Designing an antibody Fv against a bacterial ribosomal subunit interface protein

This site poses a problem of mixed chemistry. A loop and the helix after it present acidic, basic and aromatic side chains alongside backbone polar groups. Any polar group that a binder buries loses its water and needs a new partner.

Target sequence: MQINISGRSYEFSDDIQHYIQKRAKKLSRHIPNSLSLSVTMKRQKNSYTALVNHTTKKKIFHANAVSNHPTSALNQAMEKIESQIRRYKGRKRNIFKDLRYQGNMGQLIRNA

Starting Fv: VH: QVQLVESGPGRVKPSQTLSLTCTVSGDSISSSDYPYNWIRQPAGKELEWIGRIYDDGITLYNPSLKSRVTISVDRSKNEFSLTLNSVTAADTAVYFCGRNVILSNPHYWGQGTLVTVSS VL: AIQMTQSPSTLSASVGDRVTITCRASQDIYTDLAWYQQKPGKAPKLLIYDAKYLHSGVPTRFSGSGSGTEFTLTISSLQPDDFASYYCQQSLRGFTFGRGTKVEIK

The predicted pose of the binder on its target:
């Protein structure tokens, strides 16, 4: 699966890029025929918009989220993608038991 | 609570290999959401980041040290290690291991261990 | 590699003073900057992350500001516990630390 990461007036750190790679690997295990994941972050002053496209052979999943912190925007957008995949595959899938990444990102923002 | 303890020899001869181990408690390296780092500080000088290791075994190294450094993990002991080859007196420093609290910033640090490179 | 230039290298101050320390990055690092406090013989302690956010348990007299290439740490009213060395650190590409600022009693 191809992974494309880009920023407009923003650049992802090495740690966040590694996090995106980990999330993408988990997605590809839980939905067949994954072709690409595209993650874009746009910064405008104190506002960050994360845009995520996950392309499979049969369907494209698209989500965005806005936050005053880039990791919160990214996490929210990825959660929306995971939710769309769950609905597409039906409710019996346990792909999202690893939602500790969402909780940890949210907790990191609050604790930090 | 996450705790980190450095261990290893306090003295290494020039041209030999420096090896240190960080023992981790309160977190599992294999399933940690945050990377673990090696950082050093020569006496009276600035901190220098050496590198990090993620729970999936991927490493990232300081480009100035990359040719000499290896970081690895022993998952059964919940430890991670630093190997630095071909040491010189310039490698004399206090060595710290650390773990990030957030994706970008180490917060949990060991107490540090002095390694002296001398004949 | 991204270089961090920190100033001043040494600062003499009295209890109650406002202290400002600056850090300049050799390239745009956006807001990927942290500030640490270090006392002799101790490991560094995280104060500020992402340029301006106070780490848990850090007194509110510490504040951070800046983005891009220019960053500041401010101590609004210096306390006896604040005599220490302070380091900035970029986290965009690996970690690079500034050379430090030693805050000494006047």

The structures and binding outcomes here are all predictions, with no affinity measurements behind them. H: and L: mark the binder's heavy and light chains, each numbered sequentially rather than by antibody convention, and unprefixed residues belong to the target. The starting Fv is the first running best.

The first variant is H:Y34R/L:Y30R. H:Tyr34 in CDR-H1 has no steady target contact, while L:Tyr30 in CDR-L1 lies against Ser9, Tyr10 and Glu11. The pair is expected to reduce affinity. L:Arg30 keeps Tyr10 and hydrogen-bonds to the Glu11 backbone, H:Arg34 finds no partner, and L:Tyr53 loses His69. A flexible arginine may cover this loop less well than a ring.

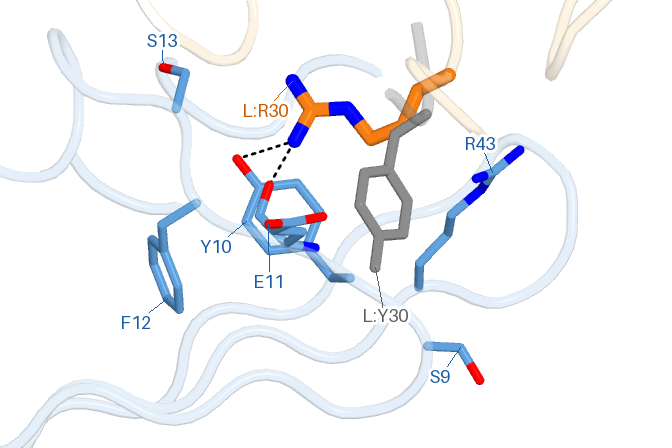
L:Y30R beside Ser9, Tyr10 and Glu11, with the old side chain gray, the new one orange and target residues blue. Only one of the repeated predictions is pictured each time, with dashes for its possible hydrogen bonds; only those that persist from model to model count as bonds in the text.

In H:S32I/H:I102V, the CDR-H1 serine only grazes Lys22, and the CDR-H3 isoleucine has no lasting contact. Predicted affinity is about the same. H:Ile32 meets Tyr19 and Lys22, H:Val102 meets Asp15 and Tyr19, and H:Asn100 gains a hydrogen bond to Asp15. These additions bring no evident benefit, and neither change is kept.

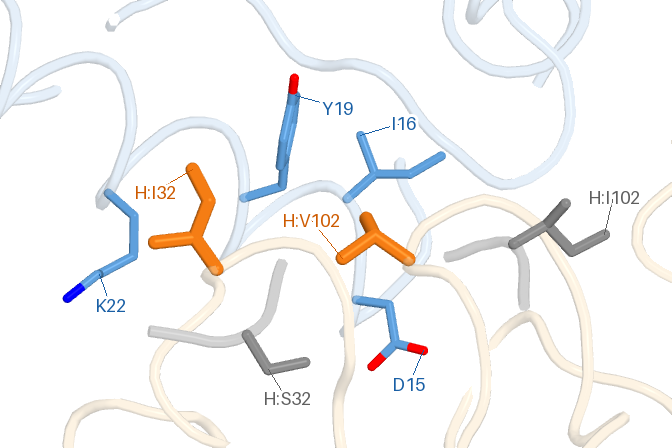
H:S32I/H:I102V near Asp15, Tyr19 and Lys22, with the old binder overlaid on the new pose.

L:Y49R/L:R93T replaces a framework tyrosine without steady contacts and a CDR-L3 arginine that forms salt bridges with Glu11 and Asp14 and hydrogen-bonds to the Phe12 backbone. Affinity is expected to fall sharply. No reliable complex emerges. Short, neutral threonine cannot span the acids, a likely cause, although the framework change may contribute.

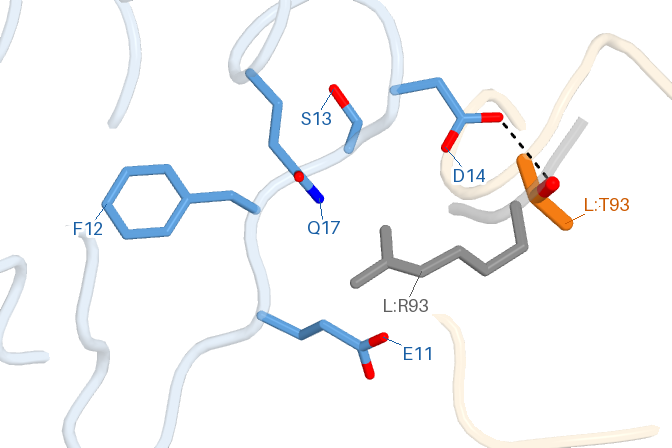
L:R93T near Glu11, Phe12 and Asp14.

H:R52Q/H:D56Y alters CDR-H2, where H:Arg52 makes a salt bridge with Asp15 and H:Asp56 hydrogen-bonds to His18. This combination is expected to reduce affinity greatly, and its placement is uncertain. Glutamine gives up the charge pairing and tyrosine may crowd His18, but their effects cannot be separated.

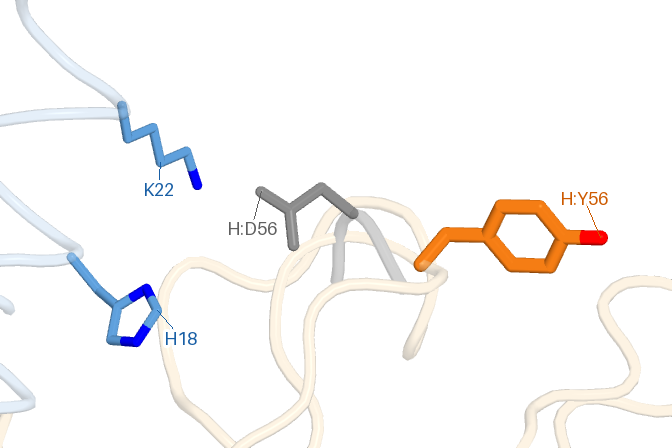
H:D56Y near His18 and Lys22.

H:Y34F removes the hydroxyl from H:Tyr34, which has no steady partner on the target. Affinity is expected to hold level. The phenylalanine touches Leu108, but the hydroxyl and this new contact both seem to matter little. The running best stays.

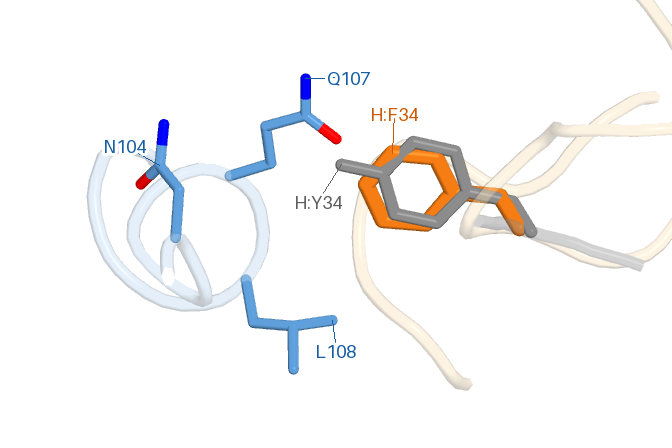
H:Y34F near Asn104, Gln107 and Leu108.

H:Y54E/H:L103V changes a CDR-H2 tyrosine that hydrogen-bonds to Asp15 and rests against Asp15 and His18, along with a CDR-H3 leucine touching Tyr19. A large reduction in affinity is expected. The model finds no convincing binding mode. Glutamate plausibly does the damage by replacing a ring with negative charge beside Asp15, though it is not tested alone.

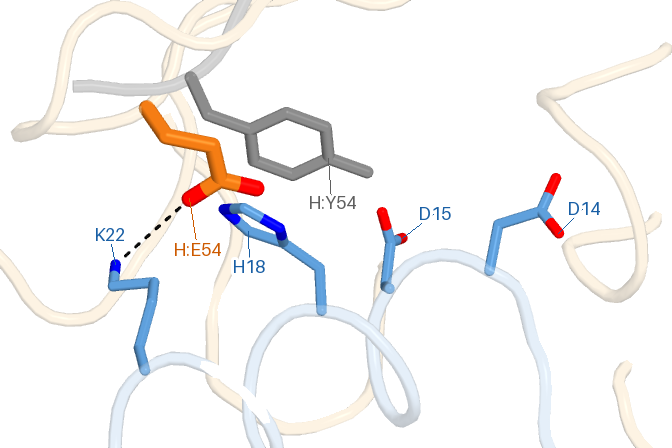
H:Y54E near Asp14, Asp15 and His18.

H:L103S swaps that same leucine, with its Tyr19 contact, for a small polar residue. Expected affinity hardly moves. The serine hydrogen-bonds to Ser13, makes a backbone hydrogen bond with Asp15 and touches Ile16. H:Ile102 takes over Tyr19 and H:Asn100 bonds to Asp15, while L:Tyr53 loses His69. The rearrangement seems to balance out and is not kept.

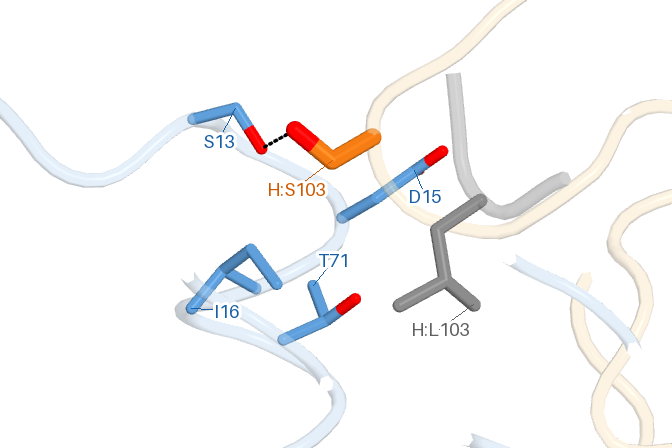
H:L103S near Ser13, Asp15 and Ile16, with the old binder overlaid on the new pose.

In H:S31Q/L:L92N, the CDR-H1 serine has no regular contact, whereas L:Leu92 in CDR-L3 sits against Glu11 and Ser13 and shares a backbone hydrogen bond with Asp14. The changes are expected to reduce affinity severely. Without a trustworthy pose the cause is unclear, but asparagine may offer too little nonpolar surface to replace leucine.

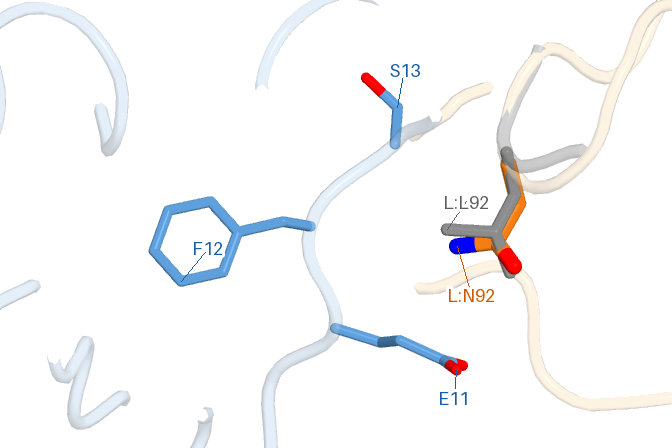
L:L92N near Glu11, Phe12 and Ser13, with the variant overlaid on the earlier pose.

H:V101D/L:L92Q replaces the same leucine beside Glu11 and Ser13, together with a CDR-H3 valine lacking steady contacts. No real change in affinity is expected, so the running best stands. L:Gln92 keeps the Ser13 contact and the Asp14 backbone bond and hydrogen-bonds to the Glu11 backbone, while H:Asp101 just brushes Leu108. Polarity is thus tolerated at L:92, perhaps because glutamine reaches farther than asparagine.

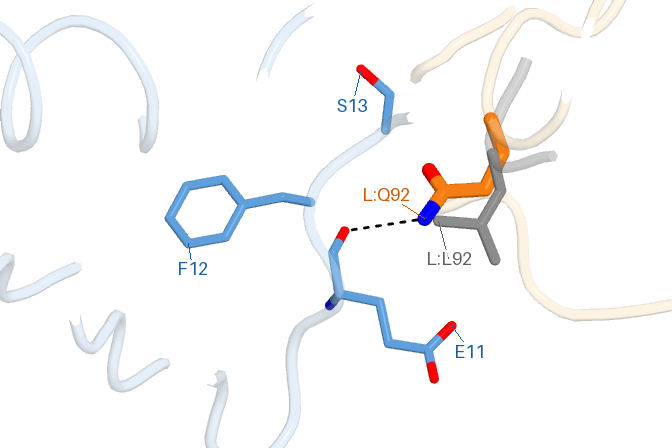
L:L92Q beside Glu11, Phe12 and Ser13.

L:R93G/L:G94S removes the arginine bridging Glu11 and Asp14 and enlarges the glycine whose backbone hydrogen-bonds to Asp14. Predicted affinity drops steeply, and no dependable pose remains. Losing the arginine is the feature shared with L:Y49R/L:R93T, which suggests that it matters. Serine might also distort the loop.

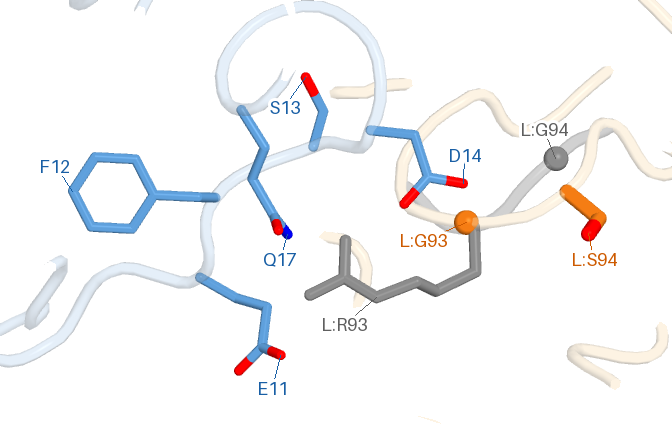
L:R93G/L:G94S near Glu11, Phe12 and Asp14.

L:Y30R now appears alone, replacing the ring that covers Ser9, Tyr10 and Glu11. It is expected to reduce affinity greatly, with no well-defined complex. This isolates the tyrosine's importance and suggests that its flat surface serves better than a positive charge near Glu11. The contacts do not explain why the loss is milder alongside H:Y34R.

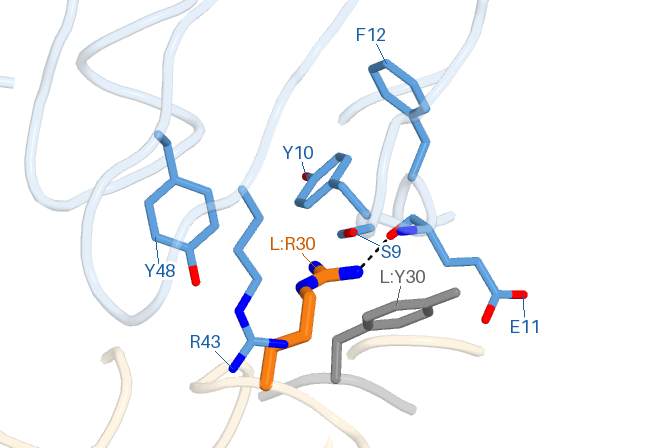
L:Y30R near Ser9, Tyr10 and Glu11.

H:Y34H/L:S56Q changes residues in CDR-H1 and CDR-L2, neither in steady contact with the target. The pair is expected to enhance affinity, and both changes enter the running best. Neither new residue makes a steady contact. H:Asn100 gains its bond to Asp15, but that bond also appears in variants with no gain, so any benefit may be indirect and cannot be assigned to either change.

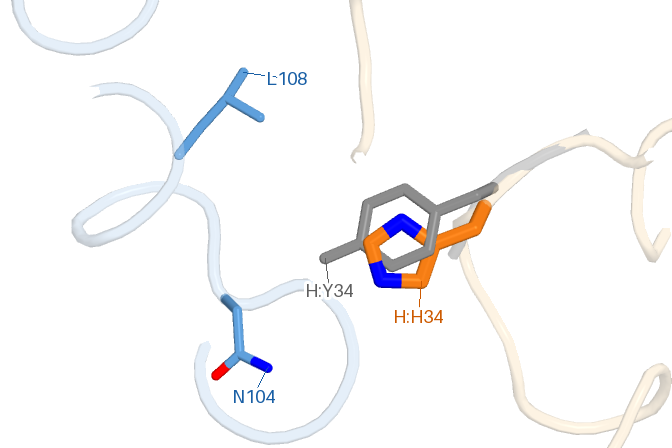
H:Y34H near Asn104 and Leu108.

H:I102N/H:L103Y is made on this new background, where H:Ile102 skims Met105 and H:Leu103 contacts Ile16 and Thr71. Affinity is expected to stay much as it is. H:Tyr103 lies against Asp15, Ile16 and Tyr19, but H:Asn102 has no steady partner and the H:Asn100 bond disappears. Gains and losses may cancel, and the changes are dropped.

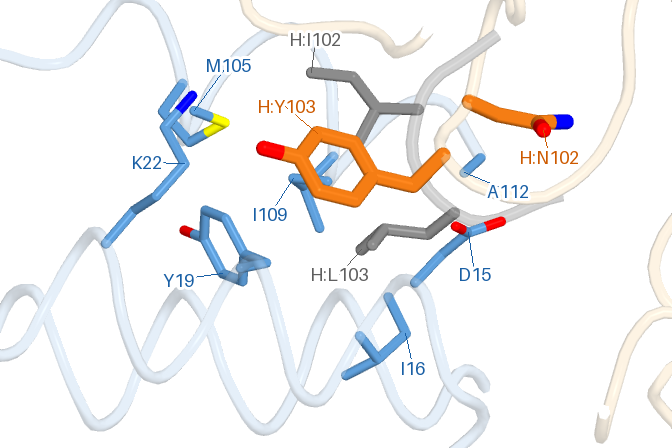
H:I102N/H:L103Y near Asp15, Ile16, Tyr19 and Met105.

H:D33K/L:L92W replaces a CDR-H1 aspartate, now in a salt bridge with Lys22, and the leucine against Glu11 and Ser13. The expected result is a heavy loss of affinity. The binder has no settled position. Lysine could repel Lys22, and tryptophan could be too bulky for the loop, so either may be responsible.

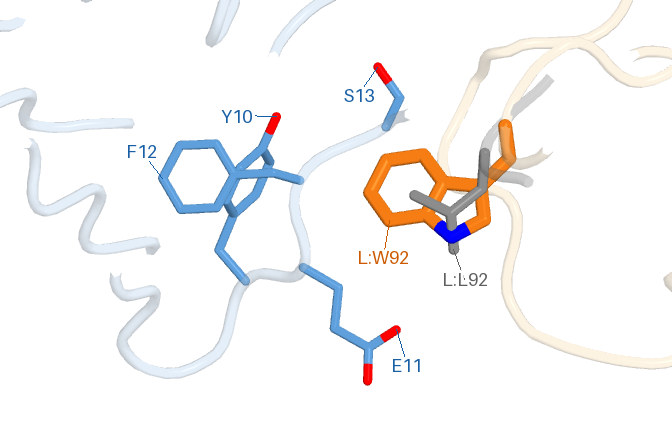
L:L92W near Tyr10, Glu11 and Ser13.

L:D32Y replaces a CDR-L1 aspartate that makes only glancing contact with Ser13. This change is expected to enhance affinity and is carried forward. The tyrosine rests on Ser13 and hydrogen-bonds to Tyr10 and the backbone of Glu11 and Ser13. It probably helps by reaching polar groups that aspartate cannot, while removing negative charge near an acidic loop.

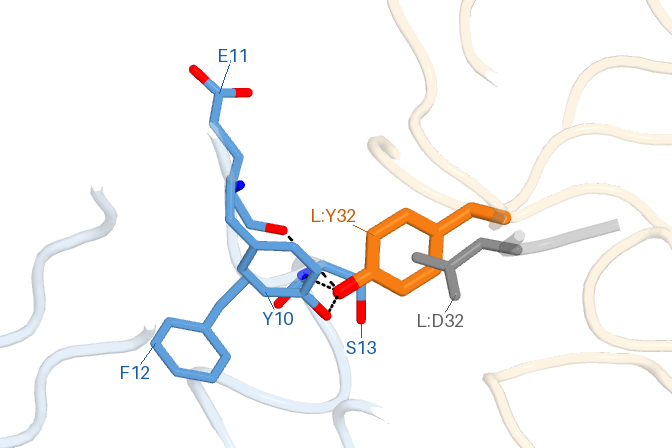
L:D32Y beside Tyr10, Glu11 and Ser13.

The overall best design carries H:Y34H/L:D32Y/L:S56Q. Its predicted affinity is far above that of the starting Fv, although confidence in the modelled interface is only moderate.

Final Fv: VH: QVQLVESGPGRVKPSQTLSLTCTVSGDSISSSDHPYNWIRQPAGKELEWIGRIYDDGITLYNPSLKSRVTISVDRSKNEFSLTLNSVTAADTAVYFCGRNVILSNPHYWGQGTLVTVSS VL: AIQMTQSPSTLSASVGDRVTITCRASQDIYTYLAWYQQKPGKAPKLLIYDAKYLHQGVPTRFSGSGSGTEFTLTISSLQPDDFASYYCQQSLRGFTFGRGTKVEIK

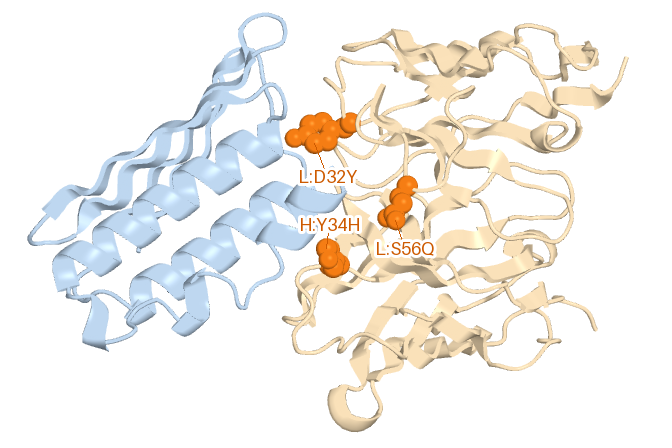
The final complex, with the target pale blue, the binder pale orange and side chains that differ from the start as orange spheres.

The predictions favor a light chain that covers the Ser9 to Asp14 stretch with tyrosines at L:30 and L:32, the two preferences shown by single changes. Paired changes support keeping L:Arg93 between Glu11 and Asp14, next to L:Gly94, and a mid-sized leucine or glutamine at L:92. Along the helix, the favored design matches charges and hydrogen bonds: H:Arg52 and H:Tyr54 to Asp15, H:Asp56 to His18, and H:Asp33 and H:Asp55 to Lys22. H:102 and H:103 accept varied side chains with little predicted gain. The predictions argue against arginine at L:30 and, less directly, against removing salt bridges, placing like charges opposite Asp15 or Lys22, or using asparagine or tryptophan at L:92.